Binding an HMA domain with an antibody Fv

The surface this antibody covers is a helix and its neighboring loops on a bacterial HMA (heavy-metal-associated) domain protein, together with part of the protein's tail.

Target: MNTVDLDVQGMSCGSCIAKVTDALKELPGVDAVEVHLATGRVQVRGNFDQGNDPLLSTLQQAGYPARLASGDTLSSQSTEGGGRSCCSRNS

Starting Fv: VH: QVQLPESGPRLVKPSETLSLTCSVSGESINNVALDWTWIRQHPGKGLEWIGNIDPHGGTDYSPSLKTRLTISIDTSKNQFYLRLNSATAADTAVYYCARREYGWDEDGIFYSAIDVWGQGTTVTVSS VL: DIVMTQSPLSLPVTPGEPASISCRSSQSRRNRAGYRRLDWYLQKPGQSPQLLIYLVSKRFSGVPDRFSGSGSGTYFTLKISRVEAEDVGVYYCMQSIGGLSTFGQGTKVEIK

This is the structural model for those sequences.
């Protein structure tokens, strides 16, 4: 039973959290998913005998680019993130 | 107090577009914790989910309606809309707009729920 | 495509007695998508639906504690410990997965 932390882009609305959570929970070996909207972090608990690549590929296929989190990314990514919020249209 | 009145023509001719407006009052429609939802109920039948729209215009549509369905949002008017093209008698129903709230419970478990419903409006598709 | 199947479709009850409604999702436990967001709604005669239970077992604000929800995997249950006359109406389960939502067919609860 392992925990994997992911940095996930494009999560700015509640519907995005639902879609990310559901996409990950469809994968074999995933037991629990915790999404932290303010930081863009997703914690996945489960059994990942096949490695972490399925987690990343399923999120990218769902439209949410992701990478494995490192100790440097939590604070240094800054709250403004790389892009504008996806929850804004015709602003 | 949040209210979600539905409005639009109550009679639609076959092949025309069914168009409804939901006017949200008592809160801003532009809230990242909320989705805006259309649901319908055919005469004597159960509830059917139609689709959702989030404040940035992202949509999810029922697969059975997707090819004819457009849901849109105008945050400046605090309204969201339903358009169903090529209407038939099978689209006769009561249409509800509703609010879907996302959040976390006291244990940190993510949830969603349709917690506020409009009164519903009957739309008849008939020649 | 998820299908939600409720049982029974009609449930005549005697006031003061318990009632139980089941809801089964066509999602298999083998798909690892078992249950996720499962809600219960009540539509009283002549009214819009109202939320009763969300997240399988959490009562919505103002919902009496005689209503309880439970379930795991693809099978979910709504129980009313002591039915009251005001509890009549049609009960719907709804599951939300992957941005899609699906209602069950409804269970009509009426006084016999």
């Amino acid at each position: 039973m392992n925990t994997v932390d992911l940095d996930v882009q494009g999560m700015s609305c509640g519907s995005c959290i639902a879609k990310v959570t559901d996409a990950l929970k469809e994968l074999p070996g995933v037991d629990a998913v915790e999404v932290h909207l303010a930081t863009g972090r997703v914690q996945v608990r489960g059994n990942f005998d096949q490695g972490n690549d399925p987690l990343l590929s399923t999120l990218q296929q769902a439209g949410y680019p992701a990478r494995l989190a490192s100790g440097d990314t939590l604070s240094s990514q800054s709250t403004e993130g790389g892009g504008r919020s996806c929850c804004s249209r015709n602003s | 107090q949040v209210q979600l009145p539905e409005s639009g023509p109550r009679l639609v001719k076959p092949s025309e577009t069914l168009s409804l407006t939901c006017s949200v009052s008592g809160e801003s429609i532009n809230n990242v914790a909320l989705d805006w939802t259309w649901i319908r109920q055919h005469p004597g039948k159960g509830l059917e989910w139609i689709g959702n729209i989030d404040p940035h215009g992202g949509t999810d549509y029922s697969p059975s309606l997707k090819t004819r369905l457009t849901i849109s949002i105008d945050t400046s008017k605090n309204q969201f809309y339903l358009r169903l093209n090529s209407a038939t008698a099978a689209d006769t129903a009561v249409y509800y707009c509703a609010r879907r709230e996302y959040g976390w419970d006291e244990d940190g478990i993510f949830y969603s729920a349709i917690d506020v419903w409009g009164q519903g409006t009957t739309v008849t598709v008939s020649s | 495509d998820i299908v939600m199947t409720q049982s029974p479709l009609s449930l005549p009850v005697t006031p003061g007695e318990p009632a139980s409604i089941s809801c089964r999702s066509s999602q298999s436990r083998r798909n690892r998508a078992g249950y996720r967001r499962l809600d219960w709604y009540l539509q009283k005669p002549g009214q819009s639906p109202q939320l009763l239970i969300y997240l399988v077992s959490k009562r919505f604000s103002g919902v009496p504690d005689r209503f309880s929800g439970s379930g795991s995997g693809t099978y979910f249950t709504l129980k009313i410990s002591r039915v009251e006359a005001e509890d009549v109406g049609v009960y719907y389960c709804m599951q939300s997965i992957g941005g899609l939502s699906t209602f069950g067919q409804g269970t009509k609860v009426e006084i016999k």

HC and LC mark the antibody's heavy and light chains, each numbered sequentially, and unprefixed residues belong to the target. Every structure and outcome here is computed, not measured. Each trial mutates the incumbent, the best design so far, and is compared with it.

At the start, HC V32, Y102, W104 and F110 lie against the stretch from C13 to A18. HC D60 pairs with K19, and LC R37 with D22.

What happens when HC Y102R, LC R36V and LC I97S are combined? The variant is a poorer predicted binder. HC Y102, in CDR-H3, rested on G14 and S15, LC I97 grazed D22 and E26, and LC R36 had no consistent contact. No reliable pose emerges, and the loss cannot be assigned to one mutation.

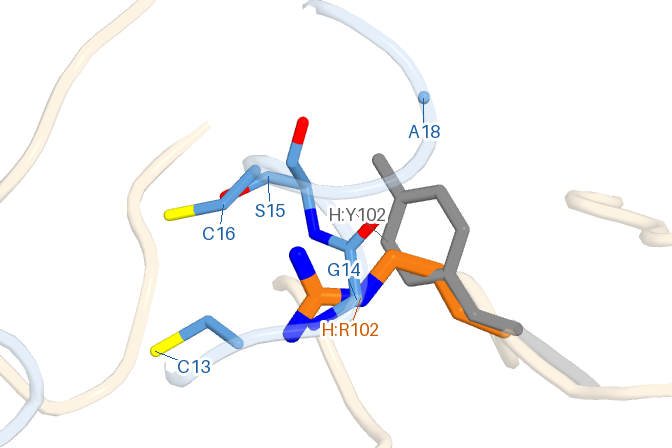
HC Y102R near G14, S15 and A18, with the old side chain gray, the new one orange and target residues blue. The close-ups each come from a single predicted structure, whose polar contacts are dashed; the text counts only contacts that most of the models share.

How do HC D54S, LC N31S and LC R37L fare together? This design is expected to be a weaker binder, and its placement is uncertain. HC D54 hydrogen-bonded to S15, LC N31 brushed E26, and LC R37 formed a salt bridge with D22. Leucine cannot keep that bridge, but any of the mutations could contribute.

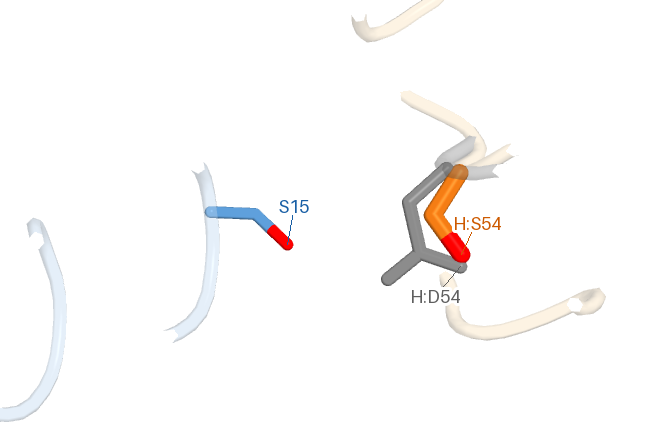
HC D54S beside S15.

What does HC Y102F do alone? It is a comparable predicted binder, so the incumbent stays. Phenylalanine covers G14 and S15 as tyrosine does, suggesting that the hydroxyl adds little.

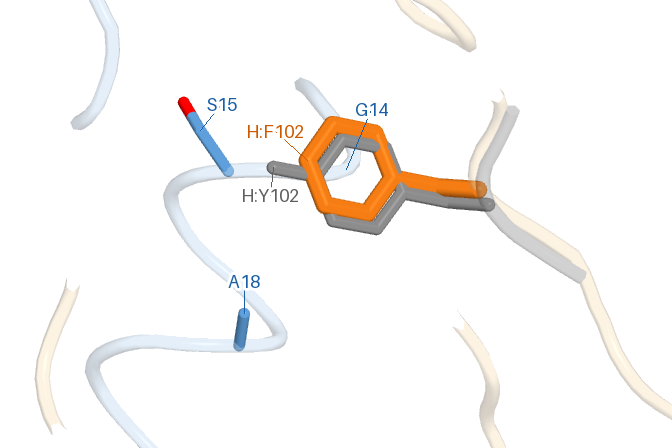
HC Y102F with G14, S15 and A18.

What follows from LC R32P, in CDR-L1? The result is a far better predicted binder and becomes the incumbent. Arginine skimmed K25, P28 and G29, and proline makes no lasting contact. The gains lie elsewhere: LC N31 hydrogen-bonds to the K25 backbone and presses on E26, while HC Y102 reaches A18. Proline restricts the backbone and may hold the loop in a shape that presents its neighbor well.

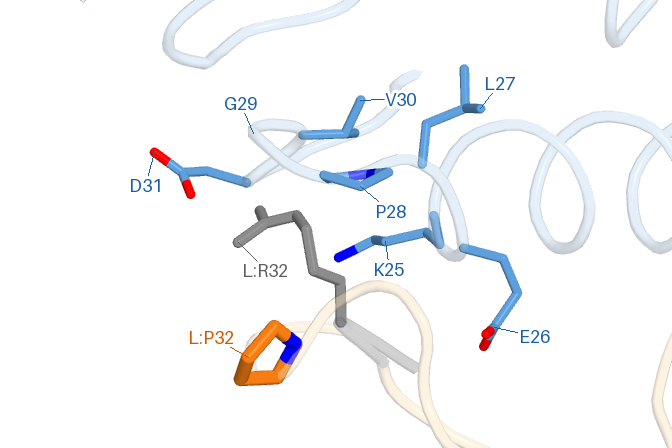
LC R32P and the target stretch from K25 to D31.

How does HC N31G, in CDR-H1, compare? It is expected to be a weaker binder. Neither residue steadily touches the target, but the pose moves. HC V32 loses its contact with C13 and its backbone hydrogen bond to G14, and HC Y102 trades S15 for I17. Glycine's flexibility may unsettle the loop.

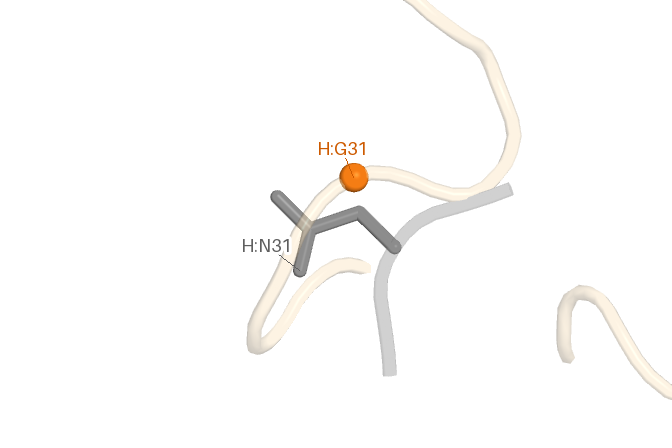
HC N31G, with no target residue close enough to draw.

What comes of HC A33F, in the same loop? This is a better predicted binder and is carried forward. Alanine only grazed C86, whereas phenylalanine, in a shifted pose, settles against L37. The larger side chain plausibly buries a hydrophobic surface that alanine could not reach.

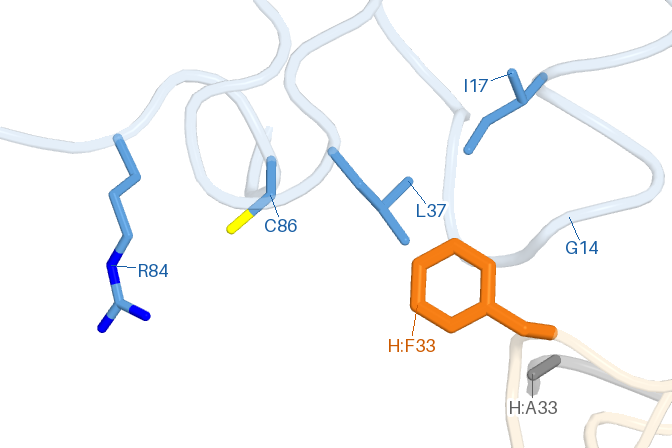
HC A33F among G14, I17, L37 and C86.

What is the effect of HC D60W, in CDR-H2? Predicted binding is essentially level, and the mutation is not kept. The salt bridge to K19 gives way to packing against K19 and S15, plus a hydrogen bond to S15. The new contacts seem to offset the lost charge pair.

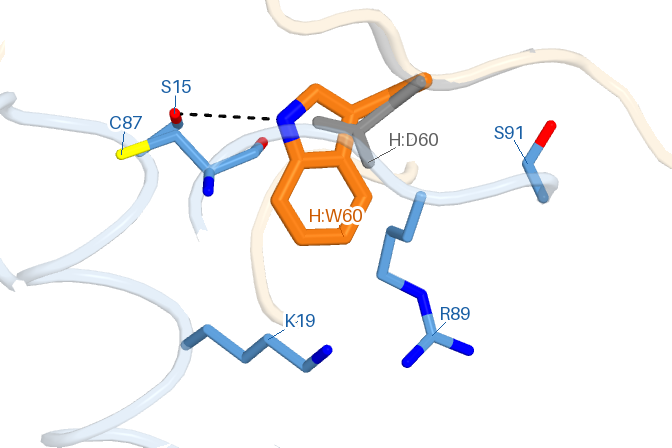
HC D60W near S15 and K19.

How does HC D54T turn out? It is a far poorer predicted binder. In the incumbent, this CDR-H2 aspartate sits against C13, but with threonine no dependable pose is found. That contact alone does not explain so large a loss.

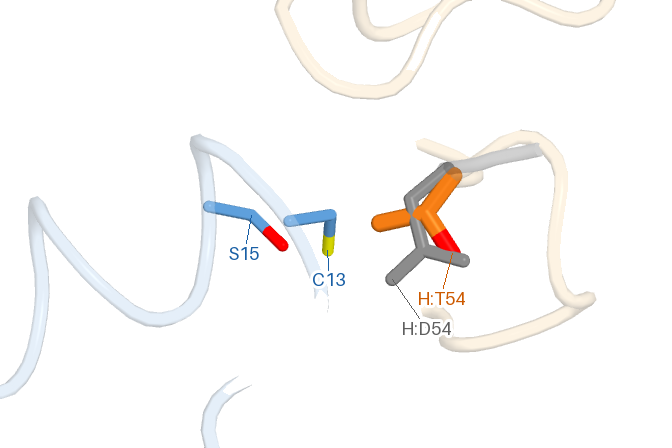
HC D54T beside C13 and S15.

What does LC N31S do by itself? A weaker binder is expected. By now the asparagine hydrogen-bonds to the backbone of K25, L27 and V30, makes a main-chain bond with E26, and nestles against E26, L27 and P28. Serine keeps only the bonds to K25 and V30, probably because it is shorter and lacks the amide.

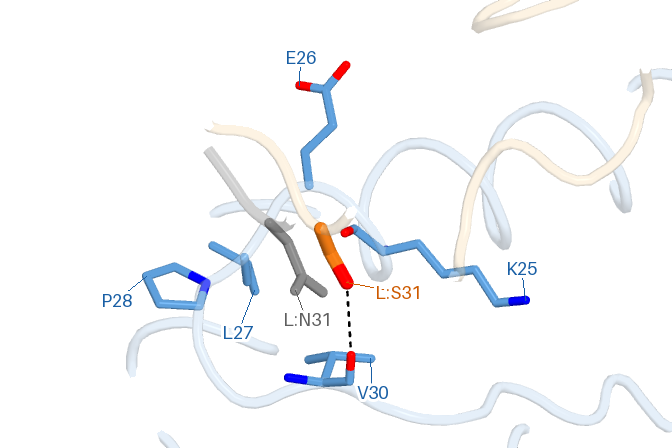
LC N31S with K25, E26, L27, P28 and V30.

Where does HC Y102I lead? It gives a far poorer predicted binder, with no trustworthy pose. Tyrosine lay across G14, S15 and A18. Since phenylalanine is tolerated and isoleucine is not, this shallow surface appears to need a flat ring as well as hydrophobicity.

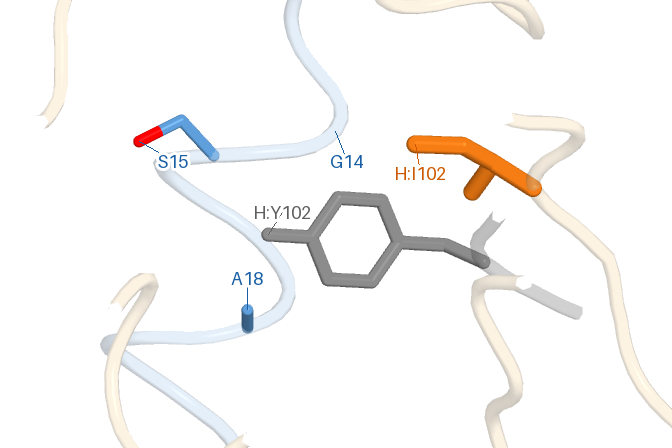
HC Y102I near G14, S15 and A18.

What about LC R30Y, in CDR-L1? This variant is expected to be a weaker binder. Arginine lightly touched E26, L27 and P28, while tyrosine brushes only E26. The pose shifts and LC N31 no longer rests on L27 and P28, so the cost may come through that neighbor.

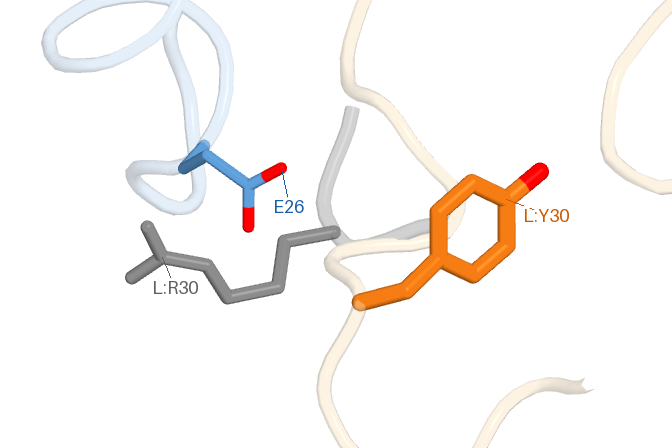
LC R30Y beside E26.

How does HC Y102S perform? It is expected to be a much weaker binder and cannot be placed with confidence. Serine is too small to span G14, S15 and A18, which again points to the ring as the useful part of tyrosine.

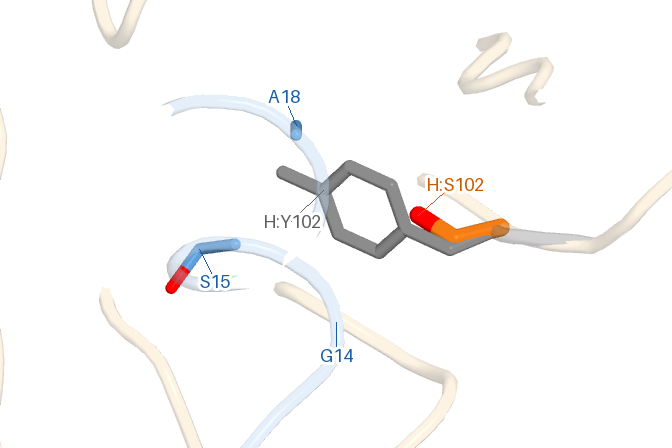
HC Y102S near G14, S15 and A18.

What results from LC N31H? The design is a poorer predicted binder. Histidine packs against K25 and E26 and hydrogen-bonds to their backbone, but loses asparagine's hold on L27, P28 and V30. With both a smaller and a larger polar residue falling short, the amide's size and geometry appear to matter.

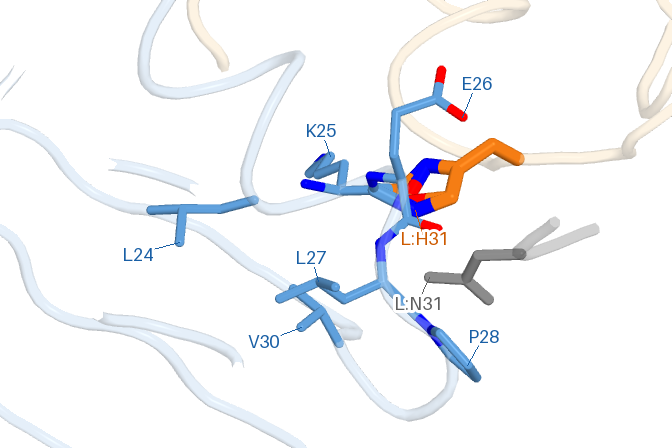
LC N31H and the target stretch from L24 to V30.

What does LC G99D, in CDR-L3, bring? It is expected to be a weaker binder. Like glycine, aspartate only skims K19, and no salt bridge forms despite the opposite charges. The contacts leave the decline unexplained.

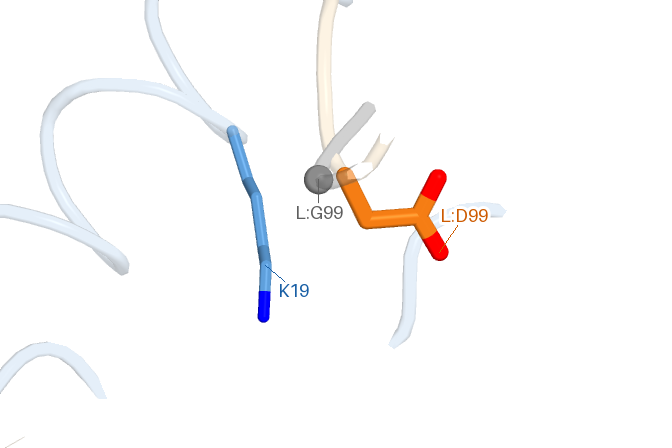
LC G99D beside K19.

How does HC D54I fare? It too is a poorer predicted binder. Isoleucine leans on C87 where aspartate met C13, and HC F33 gains contact with G14. Threonine and isoleucine both branch near the backbone and lack aspartate's charge, and either feature may suit this site badly.

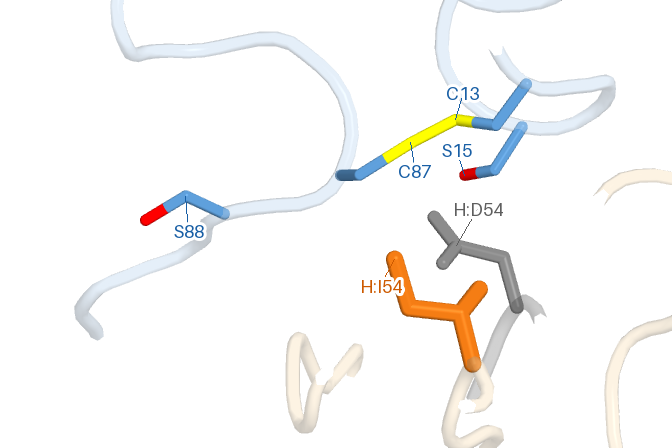
HC D54I with C13, S15, C87 and S88.

What changes with HC F33Y? It is a similar predicted binder, so phenylalanine stays. Tyrosine keeps L37, adds packing on C87 and hydrogen-bonds to that residue's backbone. HC H56 also gains a hydrogen bond to S12 and contact with C13. The additions bring no clear advantage, suggesting that the shared ring on L37 is what counts.

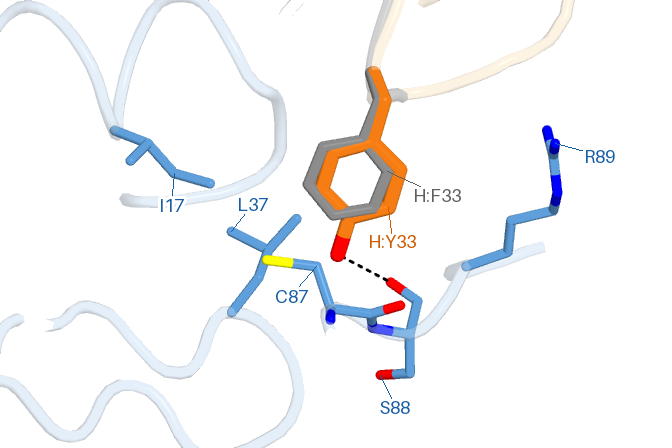
HC F33Y with I17, L37 and C87.

What do HC I109L, LC G34A and LC I97D do together? They make a better predicted binder, which becomes the incumbent. HC position 109, in CDR-H3, has no steady contact before or after. LC A34 rests on K25, which glycine did not, and the backbones of LC R30 and LC Y35 gain hydrogen bonds to E26 and K25 respectively. However, LC D97 puts a negative charge near D22, which isoleucine merely grazed, and LC R29 approaches the like-charged K25. A closer CDR-L1 fit may outweigh these repulsions, but no single mutation can be credited.

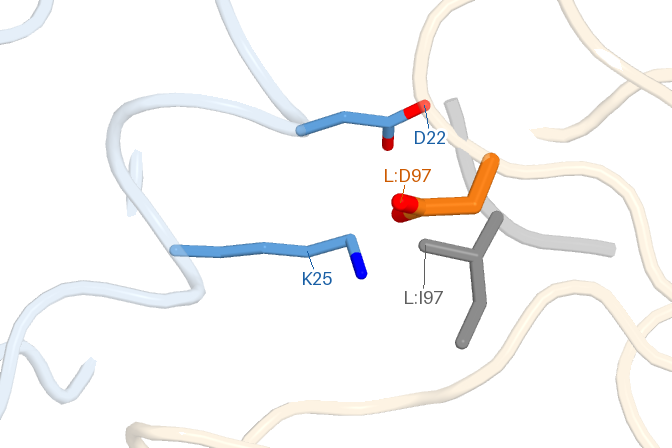
LC I97D near D22 and K25.

The best design overall carries HC A33F, HC I109L, LC R32P, LC G34A and LC I97D. It has a confidently modelled interface and is a far better predicted binder than the starting Fv.

Final Fv: VH: QVQLPESGPRLVKPSETLSLTCSVSGESINNVFLDWTWIRQHPGKGLEWIGNIDPHGGTDYSPSLKTRLTISIDTSKNQFYLRLNSATAADTAVYYCARREYGWDEDGLFYSAIDVWGQGTTVTVSS VL: DIVMTQSPLSLPVTPGEPASISCRSSQSRRNPAAYRRLDWYLQKPGQSPQLLIYLVSKRFSGVPDRFSGSGSGTYFTLKISRVEAEDVGVYYCMQSDGGLSTFGQGTKVEIK

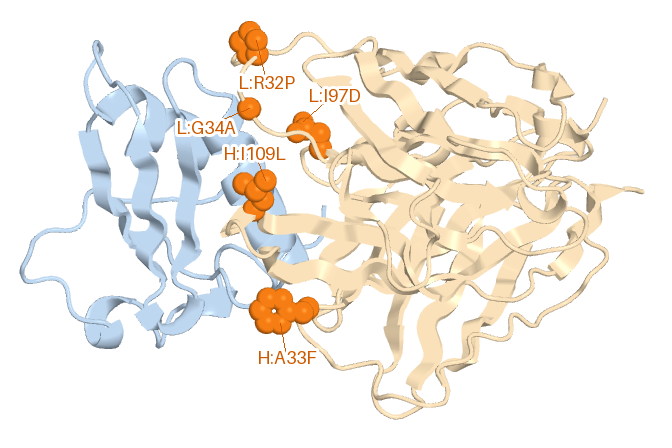
The final complex, with the target pale blue, the binder pale orange and side chains that differ from the start as orange spheres.

For this target, the predictions favor aromatic rings on the small and hydrophobic residues around the start of the helix. Tyrosine or phenylalanine suits both HC 102, over G14, S15 and A18, and HC 33, against L37. HC W104 and F110 cover I17, though neither was varied. At the helix's other end, the predictions favor asparagine at LC 31 to bond with the backbone from K25 to V30, flanked by arginine at LC 30 and proline at LC 32.

Between these sites, K19 accepts either aspartate or tryptophan at HC 60. D22 pairs with LC R37, and E26 with LC R29 and R36, although these salt bridges were not tested individually. Aspartate remains the preferred residue at HC 54.

The predictions argue against losing the ring at HC 102, serine or histidine at LC 31, threonine or isoleucine at HC 54, and tyrosine at LC 30. They also disfavor glycine at HC 31 and aspartate at LC 99, so even positions with little or no target contact deserve care.